Q: The target is a family 2 glycosyl transferase from Hyphomicrobiales: MVTFLFFTRNDSAALAHSLVPLVHDAVEGHVSEVVVADSGSTDSTADLADAAGCRMVQLPETSLRDVVAGARADWIVVLEPGARLAEGWHNAVMDHVMRPESAAACFRPARKGGWFARIFRSVAARRGPLARGLVIARAQALANLSANARSGEDLIRGLALKVLDAEIEPAPKD

The starting nanobody, numbered sequentially like the target, is: QVQLQESGGGLVQAGGSLRLSCAASGNIRSIVLTGWYRQAPGKEREFVAAISSDGITDYADSVKGRFTISRDNAKNTVYLQMNSLKPEDTAVYYCASGFNNYWGQGTQVTVSS

Modelled complex:
Amino acid sequence: MVTFLFFTRNDSAALAHSLVPLVHDAVEGHVSEVVVADSGSTDSTADLADAAGCRMVQLPETSLRDVVAGARADWIVVLEPGARLAEGWHNAVMDHVMRPESAAACFRPARKGGWFARIFRSVAARRGPLARGLVIARAQALANLSANARSGEDLIRGLALKVLDAEIEPAPKD
Amino acid sequence: QVQLQESGGGLVQAGGSLRLSCAASGNIRSIVLTGWYRQAPGKEREFVAAISSDGITDYADSVKGRFTISRDNAKNTVYLQMNSLKPEDTAVYYCASGFNNYWGQGTQVTVSS
């Protein structure tokens, strides 16, 4: 089981897009909790997270370090609001966490028709590795955080990432 | 205490249609994430469809194109319209809400050849 972590600000629709398939994963026993670290949303983001049964925290009132330290699972999966993992992601993650090196990892971009592959490659280059998600041990995340860290990009800074054999669909664009 | 109640199950011939309802009652604030699941005899429970309060949906591949999930927020009710039913759709259908493990009692759907 893993802790999912989302960083949100006015992301109600995007968050809902990510949460819908995660309910199935939680019923299958793959999700320990969903944490929503919110940075002052004024839309329905907080209401959605609370009503869905996510653990809602407010940044900066709760520090990012405390959010990570309080994670229920030993492994954290960070997704952008709107991203979705393809079927089988849990097996790829579990195979990875069973390895002794405990390396940080990301997912493989979804391989659809030619136009999607081209679009995703361009988006991934511009948005960095967080578009592919982040799989990281709680202990490693704590070790990597700077005192002023506020986002998943701060968790991933300076890490070499293994690419897992599971696909991610990036957050939808307008 | 929250309760979910499924209704609309029954016996139908292959190719037929049924509409299931999941009504919420009690202290539930709203049905913001609702899923339909089914369990055939001797099998594990499987995902069918889910919907958010904003109308975002997801479907199992086995029902995509045949089943439609929808909601009526005023009635705190989620619907599953099942078309082009097949014998392999025979199961007890359950609704469940969010990550909080609120489940209904189930409704039997039987599709005859």

A: All structures and binding changes here are computed predictions, not experimental observations.

Q: Is it true that Val32Tyr, in the binder's CDR1, would leave predicted binding unaffected?

A: No, predicted binding drops. Valine rests against Leu48, Ala51 and Ala52 on a target helix, while the tyrosine variant cannot be placed with confidence. The ring may be too large for that spot. The starting design remains the reference, the best so far.

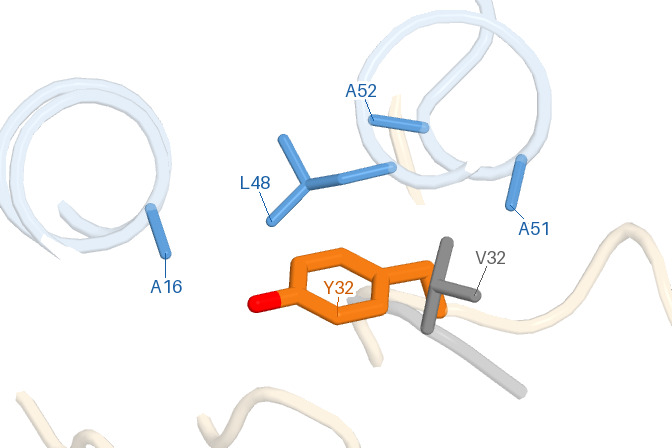
Val32Tyr near target Leu48, Ala51 and Ala52, with the old side chain gray, the new one orange and target residues blue. Here and below, any dashes link polar atoms that lie close in one sampled model; some don't hold up in repeat predictions, and the text doesn't count them.

Q: Can Ser52Asn, in CDR2, be regarded as beneficial for engaging the target?

A: No, it is predicted to be highly detrimental. Serine only grazes target Ala16 and Val20, and asparagine leaves the binding position uncertain. Perhaps a larger polar group fits poorly beside these nonpolar residues.

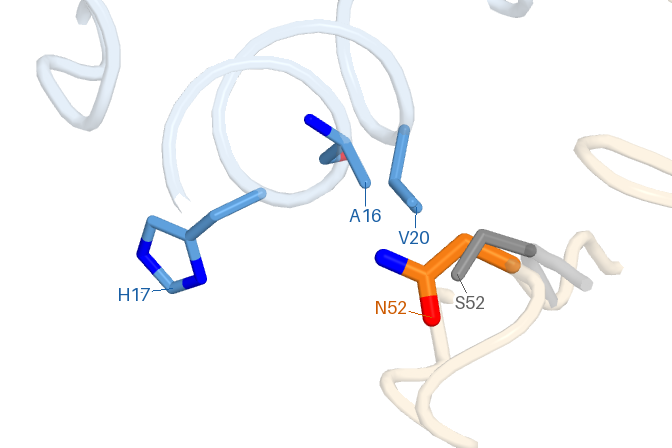
Ser52Asn with target Ala16, His17 and Val20.

Q: Would Phe99Trp, in CDR3, be expected to mature affinity?

A: No, it erodes predicted affinity. Phenylalanine nestles among target Leu19, Leu22, Val23, Ala26, Val34, Ala52, Gly53 and Cys54, with a backbone-to-backbone hydrogen bond to Ala52. Tryptophan yields no reliable complex, suggesting that this largely hydrophobic pocket cannot take the bigger ring.

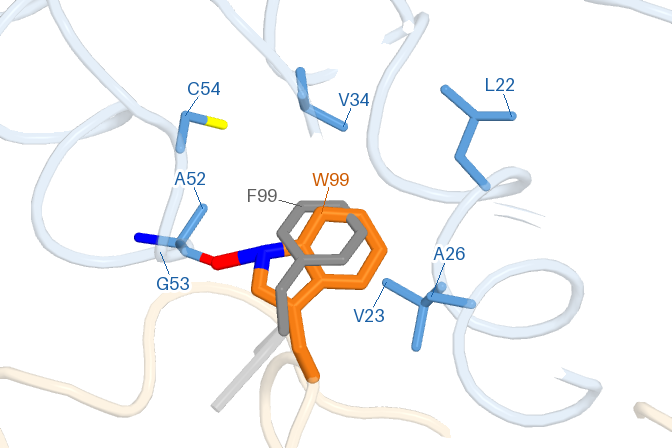
Phe99Trp with target Leu22, Val23, Val34 and Ala52.

Q: What does Ser52Tyr, paired with Asn100Ile in CDR3, do to binding?

A: The pair weakens predicted binding. The original serine brushes target Ala16 and Val20, and the asparagine brushes Ala51, Ala52 and Gly53. The variant has no dependable arrangement on the target. Crowding at binder position 52 would fit the previous trial there, but either replacement could be responsible.

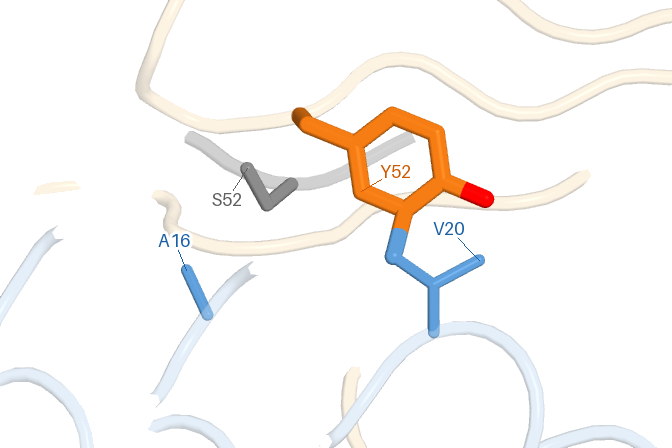
Ser52Tyr with target Ala16 and Val20.

Q: How do Ser30Leu in CDR1 and Ile56Ser in CDR2 alter recognition of the target?

A: Predicted recognition improves, and this becomes the reference. Binder Ser56 trades isoleucine's packing against target Ala16, His17 and Val20 for a hydrogen bond to His17. Binder Leu30 makes no lasting contact, where serine grazed target Ala51. Binder Asp61 also comes near the like-charged target Glu87. The hydrogen bond plausibly helps, but neither replacement is tested alone.

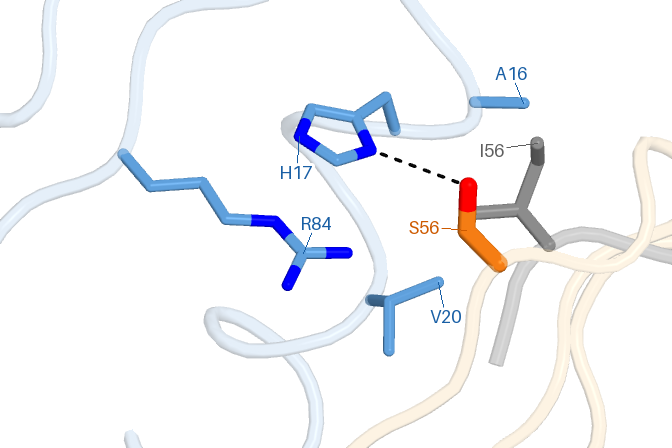
Ile56Ser with target Ala16, His17, Val20 and Arg84.

Q: Is it true that Gly98Ala, in CDR3, would leave predicted binding unaffected?

A: No, predicted binding drops sharply. Glycine lies in slight contact with target Val23 and Ala52, and with alanine the model cannot settle on a placement. Even a methyl group may crowd the site or restrict the loop beside binder Phe99.

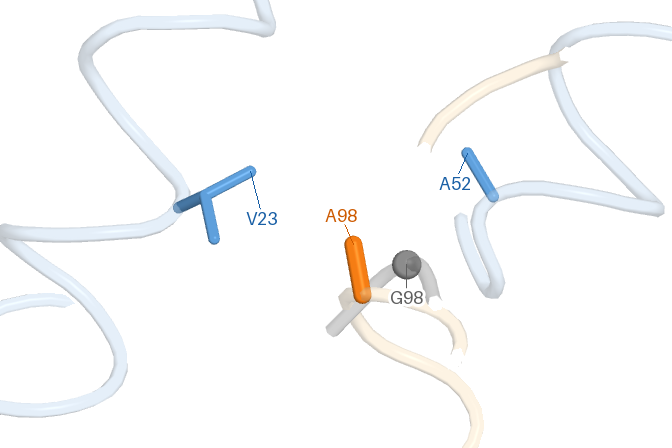
Gly98Ala with target Val23 and Ala52.

Q: Can Ile51Pro with Thr57Gly, both in CDR2, be regarded as beneficial?

A: No, the pair is predicted to be very detrimental. Both original residues skim target Val20, the threonine also Arg84, and the variant's position is unresolved. Proline constrains a backbone while glycine loosens it, so either might distort CDR2.

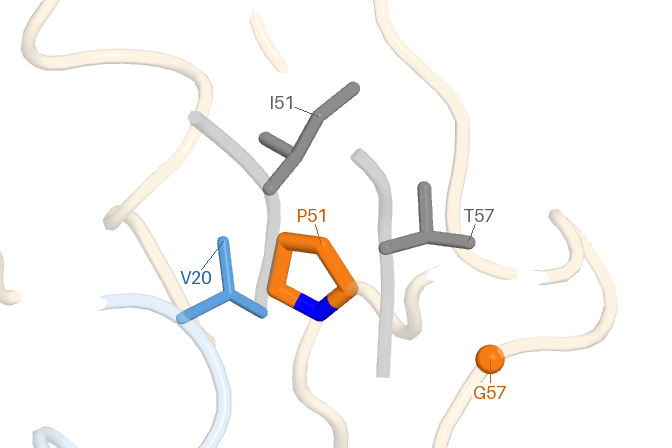
Ile51Pro and Thr57Gly with target Val20.

Q: Would Thr57Asp be expected to mature affinity?

A: Yes, predicted affinity rises, and the replacement joins the reference. Threonine's faint contacts with target Val20 and Arg84 give way to a backbone hydrogen bond to Arg84. Binder Tyr37, in the framework, also gains a hydrogen bond to the backbone of target Val23. A negative charge may suit the nearby arginine, though no salt bridge appears.

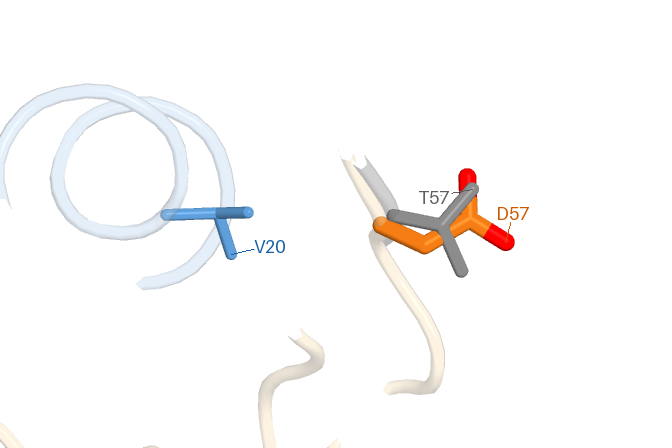
Thr57Asp with target Val20.

Q: What do Asp54Ser in CDR2 and Phe99Ala do to binding?

A: They greatly weaken predicted binding. Serine, like aspartate, hardly reaches target Ala13 and Ala16. Alanine contacts only target Ala52, giving up phenylalanine's pocket and backbone hydrogen bond. Binder Ser56 gains packing against target His17, but binder Arg29 loses its packing on target Ala51, and binder Tyr37 its contacts with target Val23 and Val27. The emptied pocket is the likelier cause, though it is not isolated.

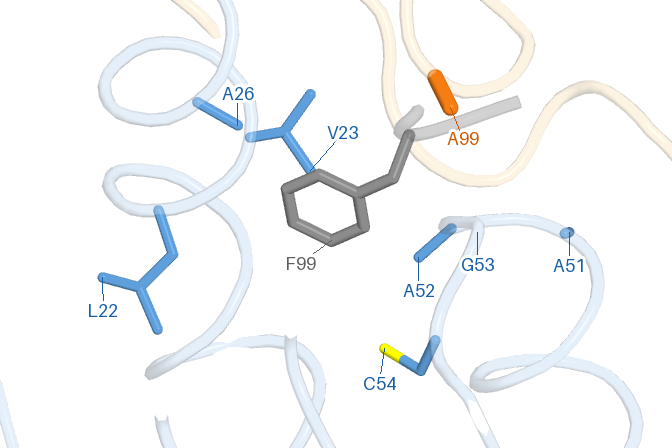
Phe99Ala with target Leu22, Val23, Ala26 and Ala52.

Q: How does Gly98Ala alter recognition now that the reference carries Asp57?

A: Predicted recognition worsens greatly. Alanine presses against target Val23, which glycine only brushed, and binder Arg29 gains a salt bridge with target Asp47. However, binder Ser56 loses its hydrogen bond to target His17, so the methyl group may shift the whole binder.

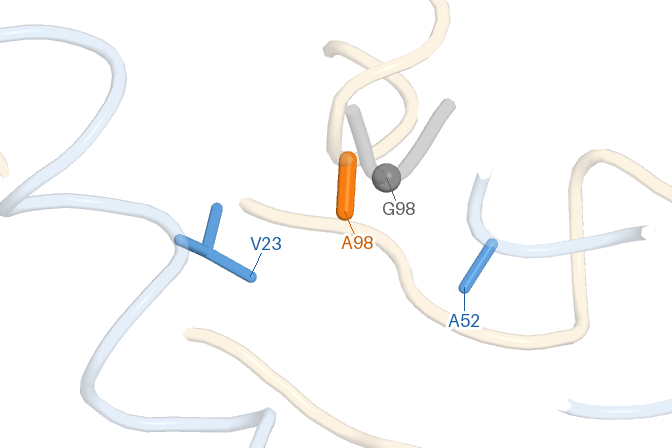
Gly98Ala beside target Val23 and Ala52.

Q: Is it true that Ser53Met in CDR2, together with Phe99Ile, would leave predicted binding unaffected?

A: No, predicted binding falls steeply. Methionine packs against target Leu48, which serine scarcely reached, and binder Asp54 settles against target Ala13 and Ala16. Isoleucine keeps the backbone hydrogen bond but packs only against target Leu22 and Val23, and binder Asn100 loses its hydrogen bond to target Ala51. An underfilled pocket probably outweighs the gains, though the replacements are not separated.

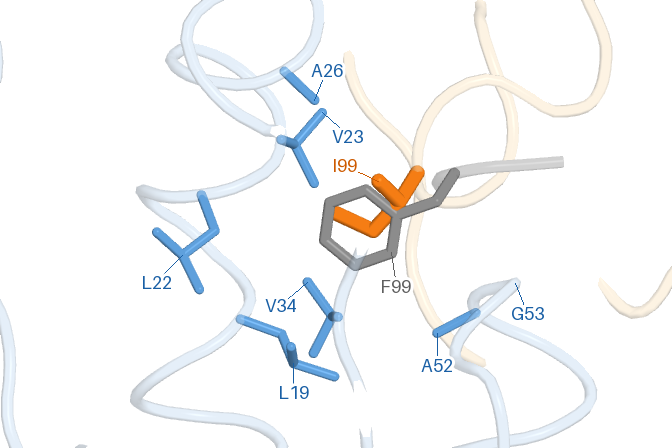
Phe99Ile with target Leu19, Leu22, Val23 and Val34.

Q: Can Gly98Lys be regarded as beneficial for engagement?

A: No, it is predicted to be strongly detrimental. Lysine lies against target Ala51, Ala52 and Gly53, making more contact than glycine. Yet binder Phe99 loses target Leu19 and Cys54, and binder Asn100 loses its hydrogen bond to target Ala51. The long side chain seems to unseat its neighbours.

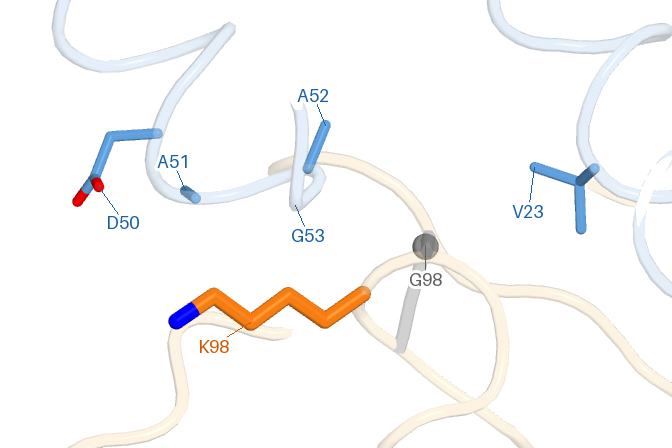
Gly98Lys with target Ala51, Ala52 and Gly53.

Q: Would Asp54Tyr be expected to mature affinity?

A: Yes, it matures predicted affinity, giving a new reference. Aspartate only skims target Ala13 and Ala16, whereas tyrosine packs against both and against Ser12, to which it also hydrogen bonds. Binder Val32 and Ser56 gain packing on target Ala52 and His17, respectively. The small side chains on this helix probably leave a surface that a ring covers well.

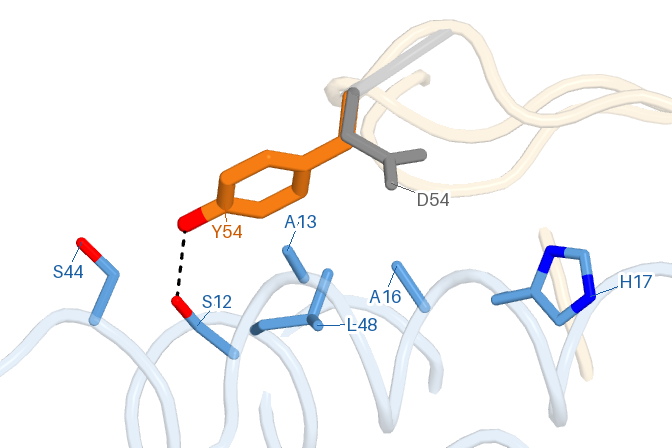
Asp54Tyr with target Ser12, Ala13 and Ala16.

Q: What does Gly98Ala do to binding with Tyr54 in place?

A: It weakens predicted binding. Alanine makes firmer contact than glycine with target Ala52, binder Phe99 gains packing there too, and binder Ala50 meets target Val23. But binder Ser52 and Ser56 lose their packing on target Ala16 and His17, suggesting that the adjustment costs CDR2 some of its fit.

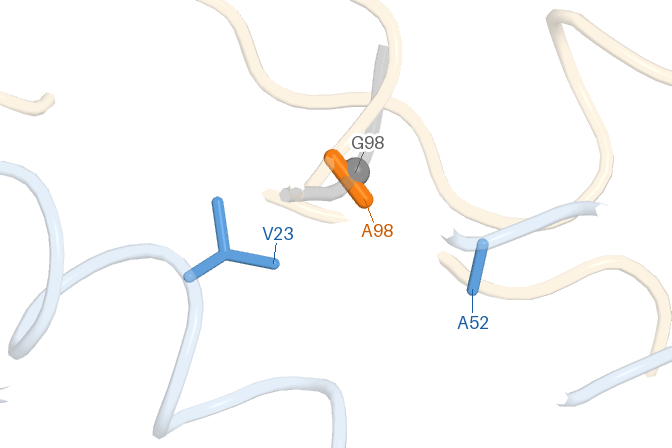
Gly98Ala near target Val23 and Ala52.

Q: How does Ser53Ile alter recognition?

A: Predicted recognition is essentially unchanged, and the reference keeps serine. Both residues make only glancing contact with target Leu48, so the added hydrophobic bulk apparently goes unused.

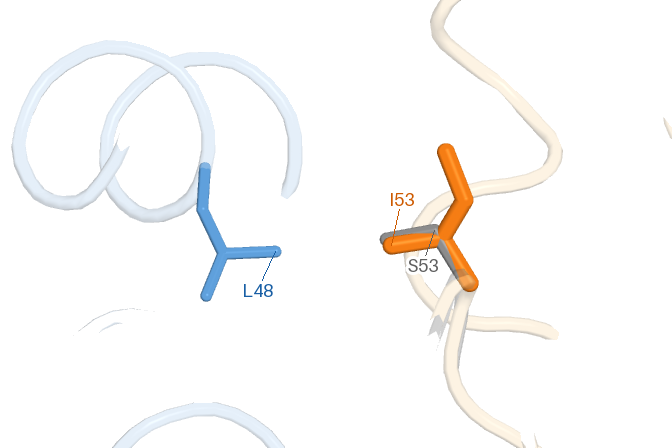
Ser53Ile with target Leu48.

Q: Is it true that Gly98His would leave predicted binding unaffected?

A: No, predicted binding drops. Histidine leans on target Ala52, which glycine only grazed, but binder Phe99 loses target Gly53 and binder Ser52 loses target Ala16. As with alanine and lysine, a side chain here appears to disturb contacts elsewhere.

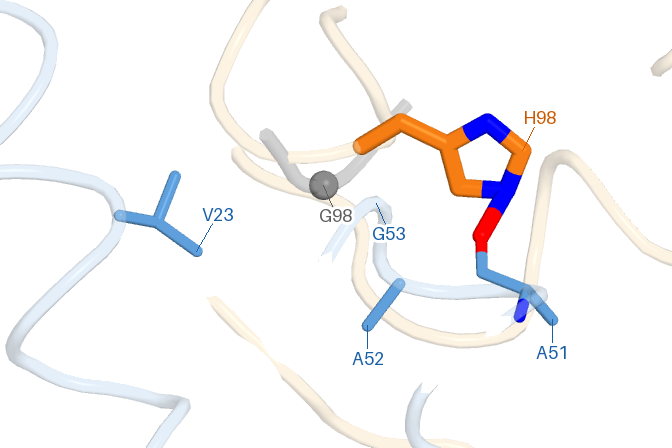
Gly98His with target Val23, Ala51, Ala52 and Gly53.

Q: Can the reversion Asp57Thr, combined with Gly98Ala, be regarded as beneficial?

A: No, it is detrimental in the predictions. Threonine retains the backbone hydrogen bond to target Arg84, so that bond does not require aspartate. Alanine packs against target Val23, and binder Ala50, Asp58 and Phe99 gain contacts with target Val23, Pro21 and Ala52, respectively. Binder Ser52 again loses target Ala16. Gly98Ala alone also sets this reference back, so the reversion's share is unclear.

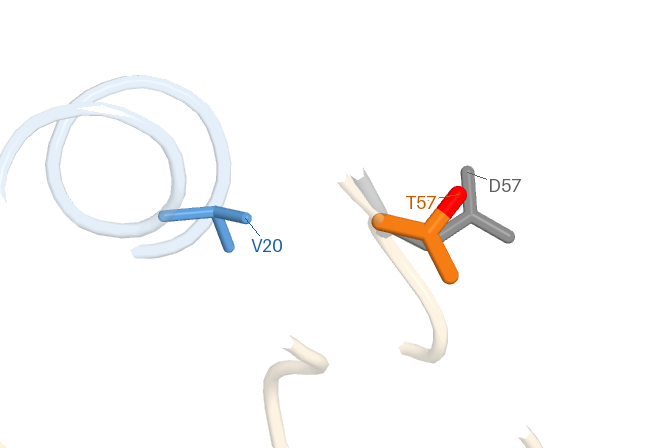
Asp57Thr with target Val20.

Q: Would Tyr54Phe be expected to mature affinity?

A: No, predicted affinity stays about flat, and the reference keeps tyrosine. Phenylalanine preserves the packing against target Ser12, Ala13 and Ala16 but lacks the hydrogen bond to Ser12, while binder Phe99 gains packing on target Ala52. The ring therefore seems to matter more than the hydroxyl.

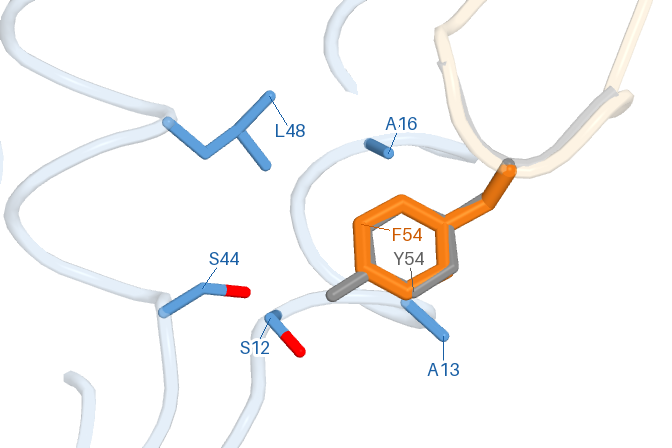
Tyr54Phe with target Ser12, Ala13 and Ala16.

Q: Which design is best overall?

A: The one carrying Ser30Leu, Asp54Tyr, Ile56Ser and Thr57Asp. Its predicted binding is far better than that of the start, and its interface is modelled with confidence.

Its sequence is: QVQLQESGGGLVQAGGSLRLSCAASGNIRLIVLTGWYRQAPGKEREFVAAISSYGSDDYADSVKGRFTISRDNAKNTVYLQMNSLKPEDTAVYYCASGFNNYWGQGTQVTVSS

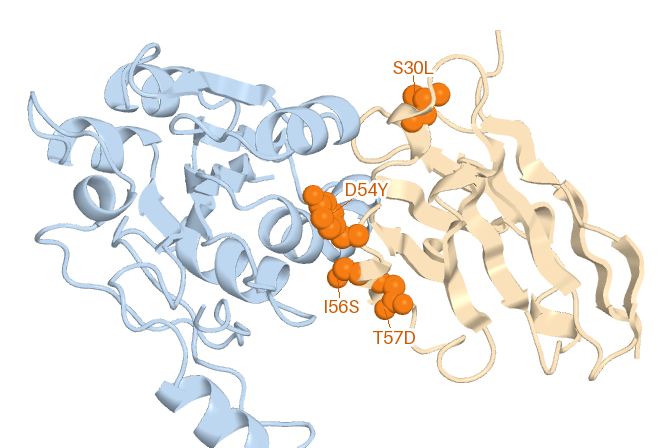
The final complex, with the target pale blue, the binder pale orange and side chains that differ from the start as orange spheres.

Q: What does this target want from a binder?

A: The predictions favor a hydrophobic core against its helices. Binder Phe99 fills the pocket around target Leu19, Leu22, Val23 and Val34, with binder Val32 and Leu33 packing nearby. From the framework, Tyr37 and Trp103 cover target Val27, and Phe47 meets target His24.

In CDR2, they favor an aromatic ring at 54 over target Ser12, Ala13 and Ala16, and a small serine at 52. Binder Ser56 hydrogen bonds to target His17 and Arg84, and Asp57 reaches Arg84 through its backbone, while position 53 tolerates serine or isoleucine. Other polar links come from binder Arg29, which hydrogen bonds to the backbone of target Asp47 and forms a salt bridge with Asp50, and binder Asn100, which hydrogen bonds to the backbone of target Ala51.

The predictions argue against replacing binder Gly98, making Phe99 larger or smaller, adding bulk at 32 or 52, and combining proline at 51 with glycine at 57. They favor added contact only where the existing fit survives it.